The target is the transcription elongation factor GreA/GreB C-terminal domain-containing protein.

Target sequence: MNKTHVIEHLRFALEAQLTTAKVAAKTAHDTATHEENIAENKYDTLGLEAAYLAQGQAQRVNDCYKSIELFEPAFNEKPTDKIAIGSLVCLEDDNAAQKWFYLGPAAGGLTVNVKKHAIAVVTPGAPMGKQLLNKQIDDEITLTIAGKAHEYVVVEIL

Starting binder sequence: GAEAEVARFQRLLNEAEDLAEKLGVDEVELAFGPNKDKKVFFGIPDPSQDDADFAKILRKQGKAIPGSPRSYFFDNLDEFEEFVEKLREAAQ

This is the structural model for those sequences.
């Protein structure tokens, strides 16, 4: 696994999310403000619904900016023996299948594909991320998801 | 669940990468959005491959990302699967 390629794909994904969110927010804003005052007194409910949707899209854009800001220091972290924010981690599950995770400061669940490997972002605040933090190669991780225990071994840290 | 969706994305993505090679594109950049925004993002980083059949199908089926001329999105996995079906047809 090439960490530089993973970082490039994560950067692409974060920027694509931001750009797409900006377009959606602009569209929602334009709809909410379109043809000012056509039925101001009688259709306040429609204007409120459009404004509420536009506010949600603006929050989405803000979250995307914050993610990009937080990820840049993480991308510059040097590899260490212990998993930290910025670590690219390979786990082996109960079926001997290898799974790749990036311990990121935000955007939990974001998934990129590099050389037919899916890499999922996990955050330190999430159950998986809490378990990963400060672990080393050969450490075991047990996580209960949807009532089932899943066991992993750390096999690589980049 | 979220795990099932990632597995479906992975299957569709692996097929799309195999079909990209057959249809003239060496490398693609792909992402499935985080838990709050489950779009599929798709890009062709090499501009010399803009005339490949893969690129033509992507432009037809995907939604353009403004400011990113070789990047597209699909609103969900169902739309992405429709694109993969078009790739299969073109590769036959």

All structures and effects on binding described here are a prediction model's estimates, presumably reasonable but never measured.

## Mutant 1: K36D

K36D was predicted to improve binding and became the incumbent. Neither lysine nor aspartate made a lasting target contact from this binder loop. Elsewhere, binder Glu17 came to rest against target Lys116 and the backbone of binder Gly33 gained a hydrogen bond to target Gln17, while binder Gln10 lost one to target Asn113. Removing a positive charge near target Arg60 may have helped, though no direct contact established this.

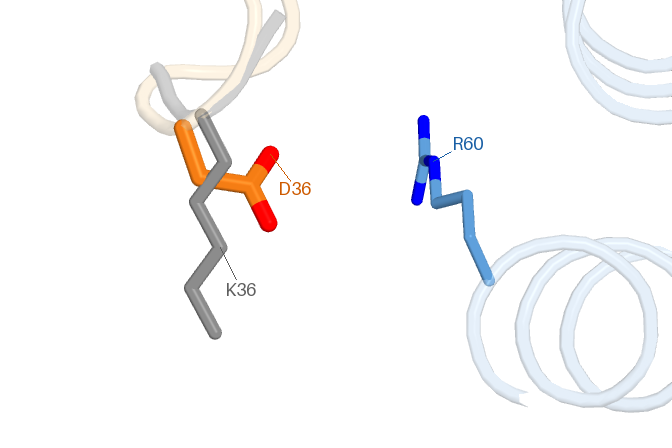
K36D is shown with target Arg60, with the old side chain in gray, the new one in orange and the target in blue. In every panel, a dashed line is a polar contact in that particular model; a bond that most other predictions lack is treated as absent in the text.

## Mutant 2: F41L

F41L ranked lower than the incumbent and was dropped. From the binder's second strand, Phe41 had lain against Phe12, Ala16 and Gln17 of a target helix. Leucine kept the latter two and added target Ala13, but no longer reached Phe12. Binder Glu29 also parted from that ring, and the hydrogen bond from binder Gly33 disappeared. Leucine was probably too short to span this stretch of helix.

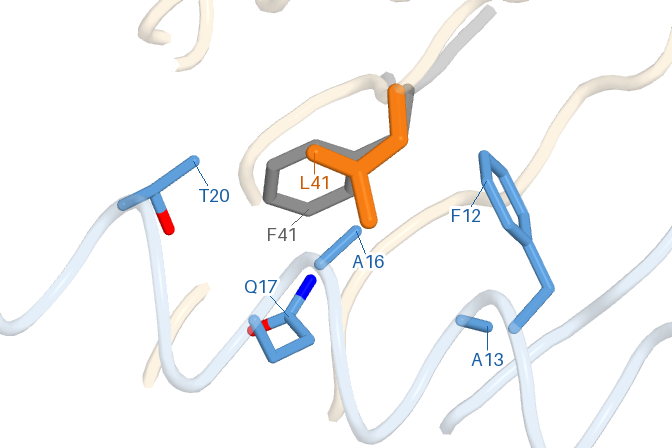
F41L is shown with target Phe12, Ala13, Ala16, Gln17 and Thr20.

## Mutant 3: Q10I

The calculation disfavored Q10I, so glutamine stayed. Both side chains touched target Ala118 from the binder's first helix. The only contact lost was the remote hydrogen bond between binder Gly33 and target Gln17, which left the result without a clear local explanation.

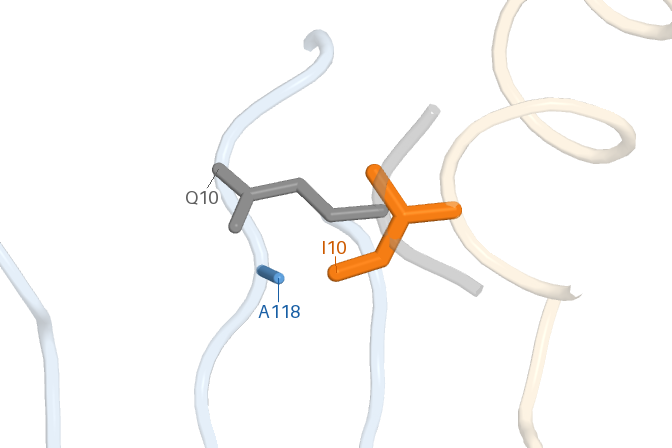
Q10I is shown with target Ala118.

## Mutant 4: G33N

G33N ranked far higher and replaced the incumbent. Binder Gly33, in the loop after the first strand, had offered only a backbone hydrogen bond to target Gln17. Asparagine instead hydrogen-bonded to the backbone of target Gly108 and nestled against Gly109 and Leu110. Glycines leave the main chain accessible, so a short amide plausibly suited this surface.

The changes spread further. Binder Asp36 formed a salt bridge with target Arg60, and binder Glu27 a hydrogen bond with target His9. These gains apparently outweighed the loss of a backbone hydrogen bond between binder Leu30 and target Asn113, and of binder Pro34's packing against target Ala107 and Leu110.

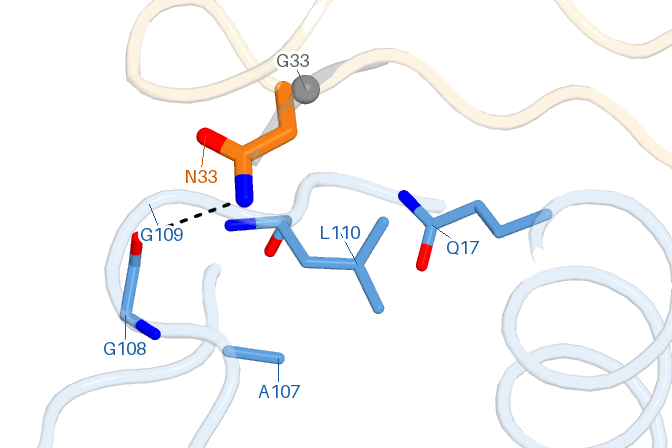
G33N is shown with target Gln17, Ala107, Gly108, Gly109 and Leu110.

## Mutant 5: F32Y

F32Y left the ranking essentially unchanged and was not kept. With either ring, this residue of the binder's first strand paired with target Thr111 through a backbone hydrogen bond, an interaction to which a side-chain hydroxyl presumably had nothing to add.

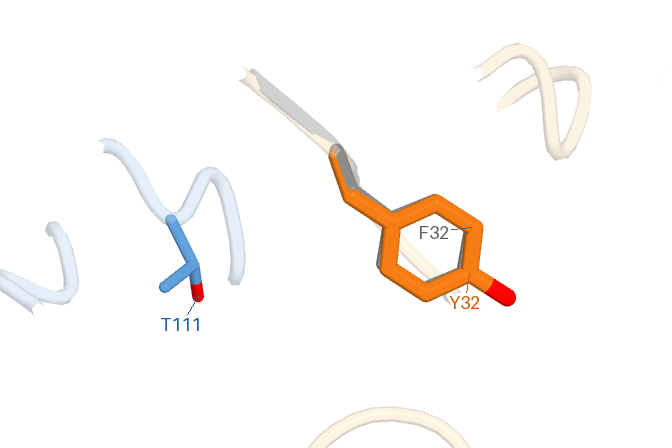
F32Y is shown with target Thr111.

## Mutant 6: S68M

S68M was favored by the calculation and carried forward. Serine had made no persistent contact from this binder loop, whereas methionine lay across target Phe12, Glu15 and Ala16. Its long, flexible side chain probably bridged a gap and buried more of the target helix, without costing contacts elsewhere.

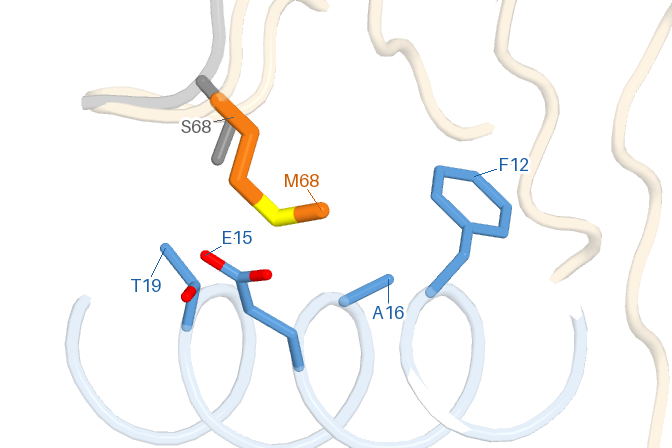
S68M is shown with target Phe12, Glu15, Ala16 and Thr19.

## Mutant 7: A31I+F41V

A31I+F41V was predicted to impair binding severely and was discarded. On the binder's first strand, Ile31 kept alanine's contact with target Ala13 and added Phe12. On the second, Val41 gave up all of phenylalanine's packing against target Phe12, Ala16, Gln17 and Thr20. Binder Ile65 and Phe73 also separated from target Thr19 and Thr20, respectively. Valine may have been too short, or isoleucine may have propped the helix away; the pair did not distinguish these possibilities.

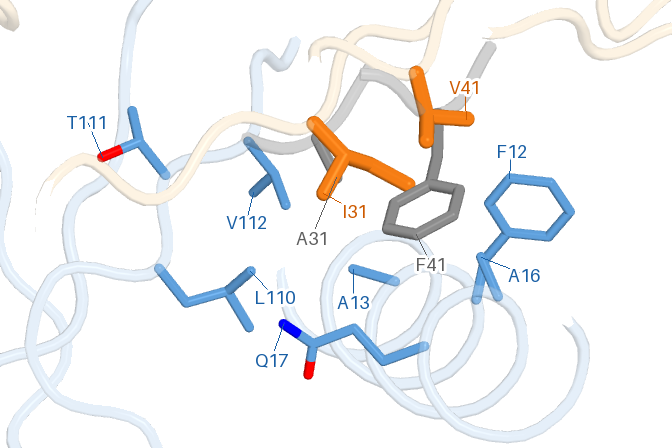
A31I+F41V is shown with target Phe12, Ala13, Ala16, Gln17, Leu110, Thr111 and Val112.

## Mutant 8: K39H

K39H ranked level with the incumbent, which was retained. Lysine and histidine alike only grazed target Thr20 from this binder loop, so little probably depended on the side chain. The backbones of binder Val28 and Leu30 lost hydrogen bonds to target Asn113 at no evident cost.

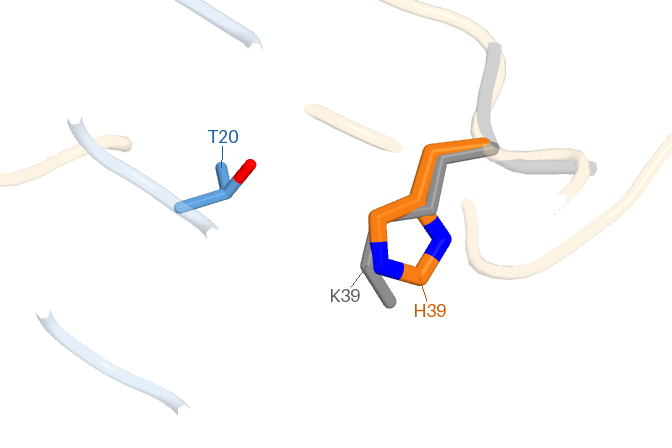
K39H is shown with target Thr20.

## Mutant 9: E21D

E21D made no appreciable difference to predicted binding and was set aside. Neither acid engaged the target consistently from the binder's first helix, so shortening the side chain while conserving its charge likely left the interface undisturbed.

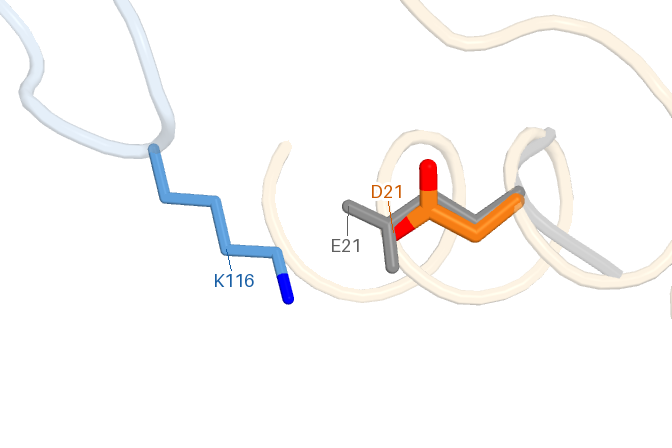
E21D is shown with target Lys116.

## Mutant 10: L13A+F41Y

L13A+F41Y ranked higher, and both mutations entered the incumbent. Binder Ala13 still touched target Asn113, and binder Tyr41 covered the same target residues as phenylalanine: Phe12, Ala16, Gln17 and Thr20.

The new contacts arose along the binder's first helix. Its Phe9 packed against target Asn113, while its Asn14 hydrogen-bonded to that residue and leaned on target Lys116. In exchange, binder Val28 and Leu30 lost backbone hydrogen bonds to Asn113, and binder Ile65 left target Thr20. The smaller alanine may have let the helix settle closer, but neither mutation was tested alone, so the credit belonged to the pair.

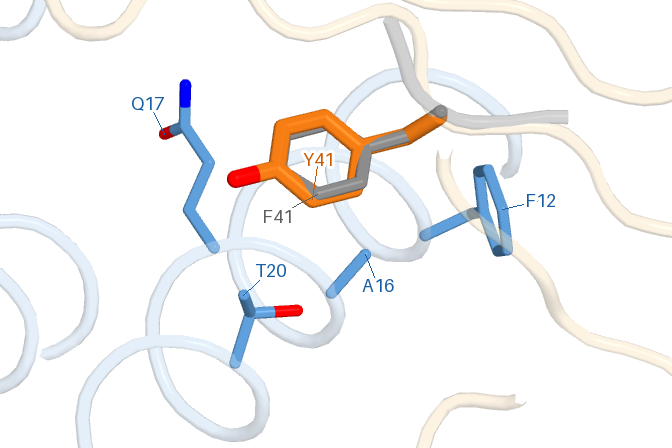
F41Y is shown with target Phe12, Ala16, Gln17 and Thr20.

## Mutant 11: E27T

The calculation was indifferent to E27T, and glutamate remained. From its binder loop, Glu27 had hydrogen-bonded to target His5 and His9 and rested against His5; threonine held on to neither. Such polar contacts may have been worth little because water can satisfy the same groups.

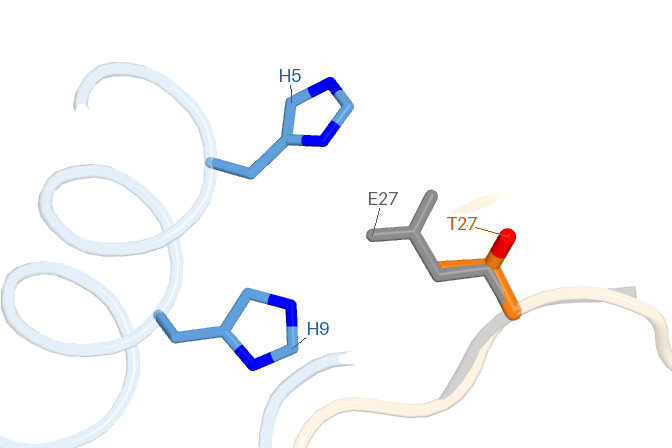
E27T is shown with target His5 and His9.

## Mutant 12: E29F+P34S

E29F+P34S ranked about the same and was not adopted. On the binder's first strand, Phe29 preserved glutamate's contacts with target His9 and Phe12 and added Glu8. In the following loop, Ser34 merely brushed target Gly109, as proline had. Binder Ser71 also met target Phe12. The extra packing brought no net predicted benefit, although opposing effects of the two mutations could not be excluded.

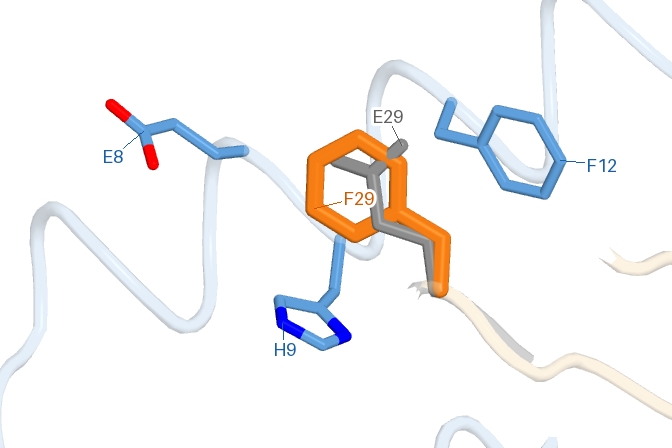
E29F is shown with target Glu8, His9 and Phe12.

## Mutant 13: Y41K

Y41K was predicted to be neutral for binding, and tyrosine stayed. Lysine lost target Gln17 but still reached Phe12, Ala16 and Thr20. Nearby, binder Ile65 shifted from target Ala16 to Thr20, while binder Lys39 and Met68 lost target Thr20 and Thr19, respectively. Lysine's long hydrocarbon stem apparently stood in for the ring. Taken with the leucine and valine mutants, this suggested that reaching target Phe12 mattered more than aromaticity.

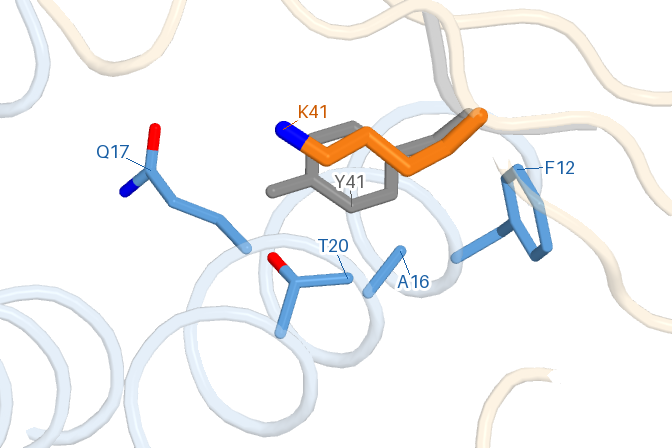
Y41K is shown with target Phe12, Ala16, Gln17 and Thr20.

## Mutant 14: D36Q+M68R

D36Q+M68R roughly tied with the incumbent and did not replace it. Binder Gln36 gave up aspartate's salt bridge to target Arg60 and only skimmed Gln17, Arg60 and Ala107. Binder Arg68 lost methionine's contact with target Phe12, but kept Glu15, Ala16 and Thr19 and formed a salt bridge with Glu15. One ion pair may have compensated for the other, or both mutations may have been individually harmless.

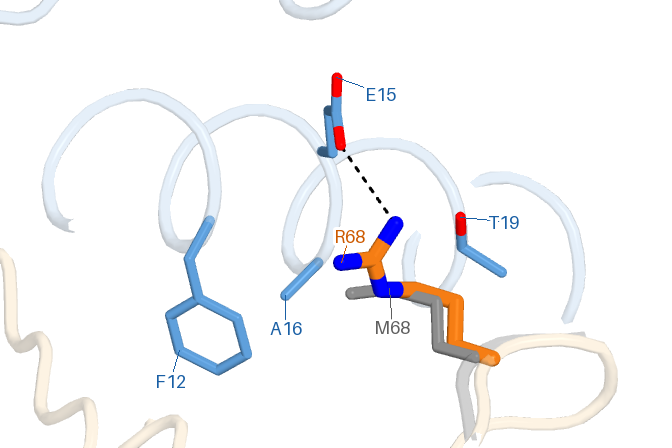
M68R is shown with target Phe12, Glu15, Ala16 and Thr19.

## Mutant 15: I65L

With I65L the ranking held steady, and the incumbent stood. Both isomers lay against target Ala16 and Thr19 from this binder loop, probably supplying equivalent hydrophobic surface. Binder Asp36 and Tyr41 gained hydrogen bonds to target Gln17 and Thr20, respectively. Against this, binder Asn35 lost its hydrogen bond to target Gly108, binder Asp37 lost its salt bridge to target Arg60, and binder Glu27 approached the like-charged target Glu8.

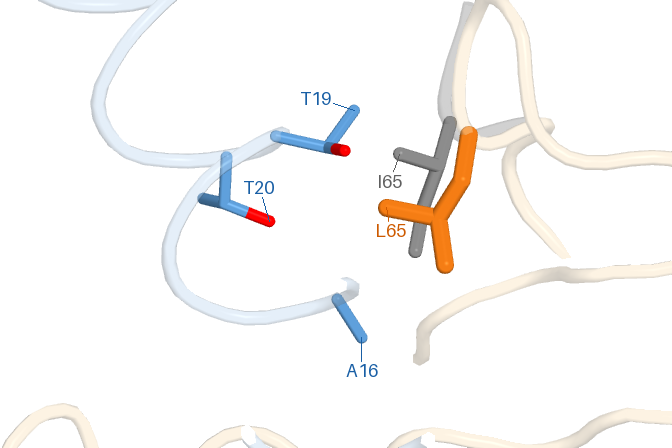
I65L is shown with target Ala16, Thr19 and Thr20.

## The final design and the target's preferences

The best design was mutant 10, which carried L13A+G33N+K36D+F41Y+S68M. It ranked far higher than the starting binder, and its interface was predicted with confidence.

Final binder sequence: GAEAEVARFQRLANEAEDLAEKLGVDEVELAFNPNDDKKVYFGIPDPSQDDADFAKILRKQGKAIPGMPRSYFFDNLDEFEEFVEKLREAAQ

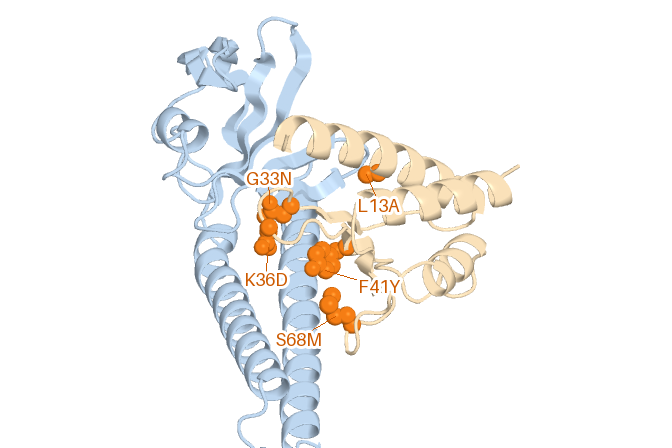
The final complex is shown with the target in pale blue, the binder in pale orange and the side chains that differ from the start as orange spheres.

The predictions favored a binder that engaged both a strand and a helix of the target. Binder Leu30 and Phe32 paired through their backbones with target Asn113 and Thr111. Beside them, the largest gain came from a short amide at binder position 33 that reached the backbone of target Gly108. The binder's first helix met target Asn113 and Lys116 with the polar side chains of Asn14, Glu17 and Asp18, and a small residue at position 13 was favored together with Tyr41.

Against the target helix, the calculation preferred reach. Binder position 41 was best filled by a side chain that extended to target Phe12, as phenylalanine, tyrosine and lysine did. Binder position 68 favored methionine over serine, and position 65 accepted either isoleucine or leucine. Near target Arg60, binder position 36 favored aspartate over lysine.

The predictions argued against leucine at binder position 41, valine there combined with a bulkier residue 31, and isoleucine at position 10. The substitutions tried at binder positions 21, 27, 29, 32, 34 and 39 offered no predicted advantage.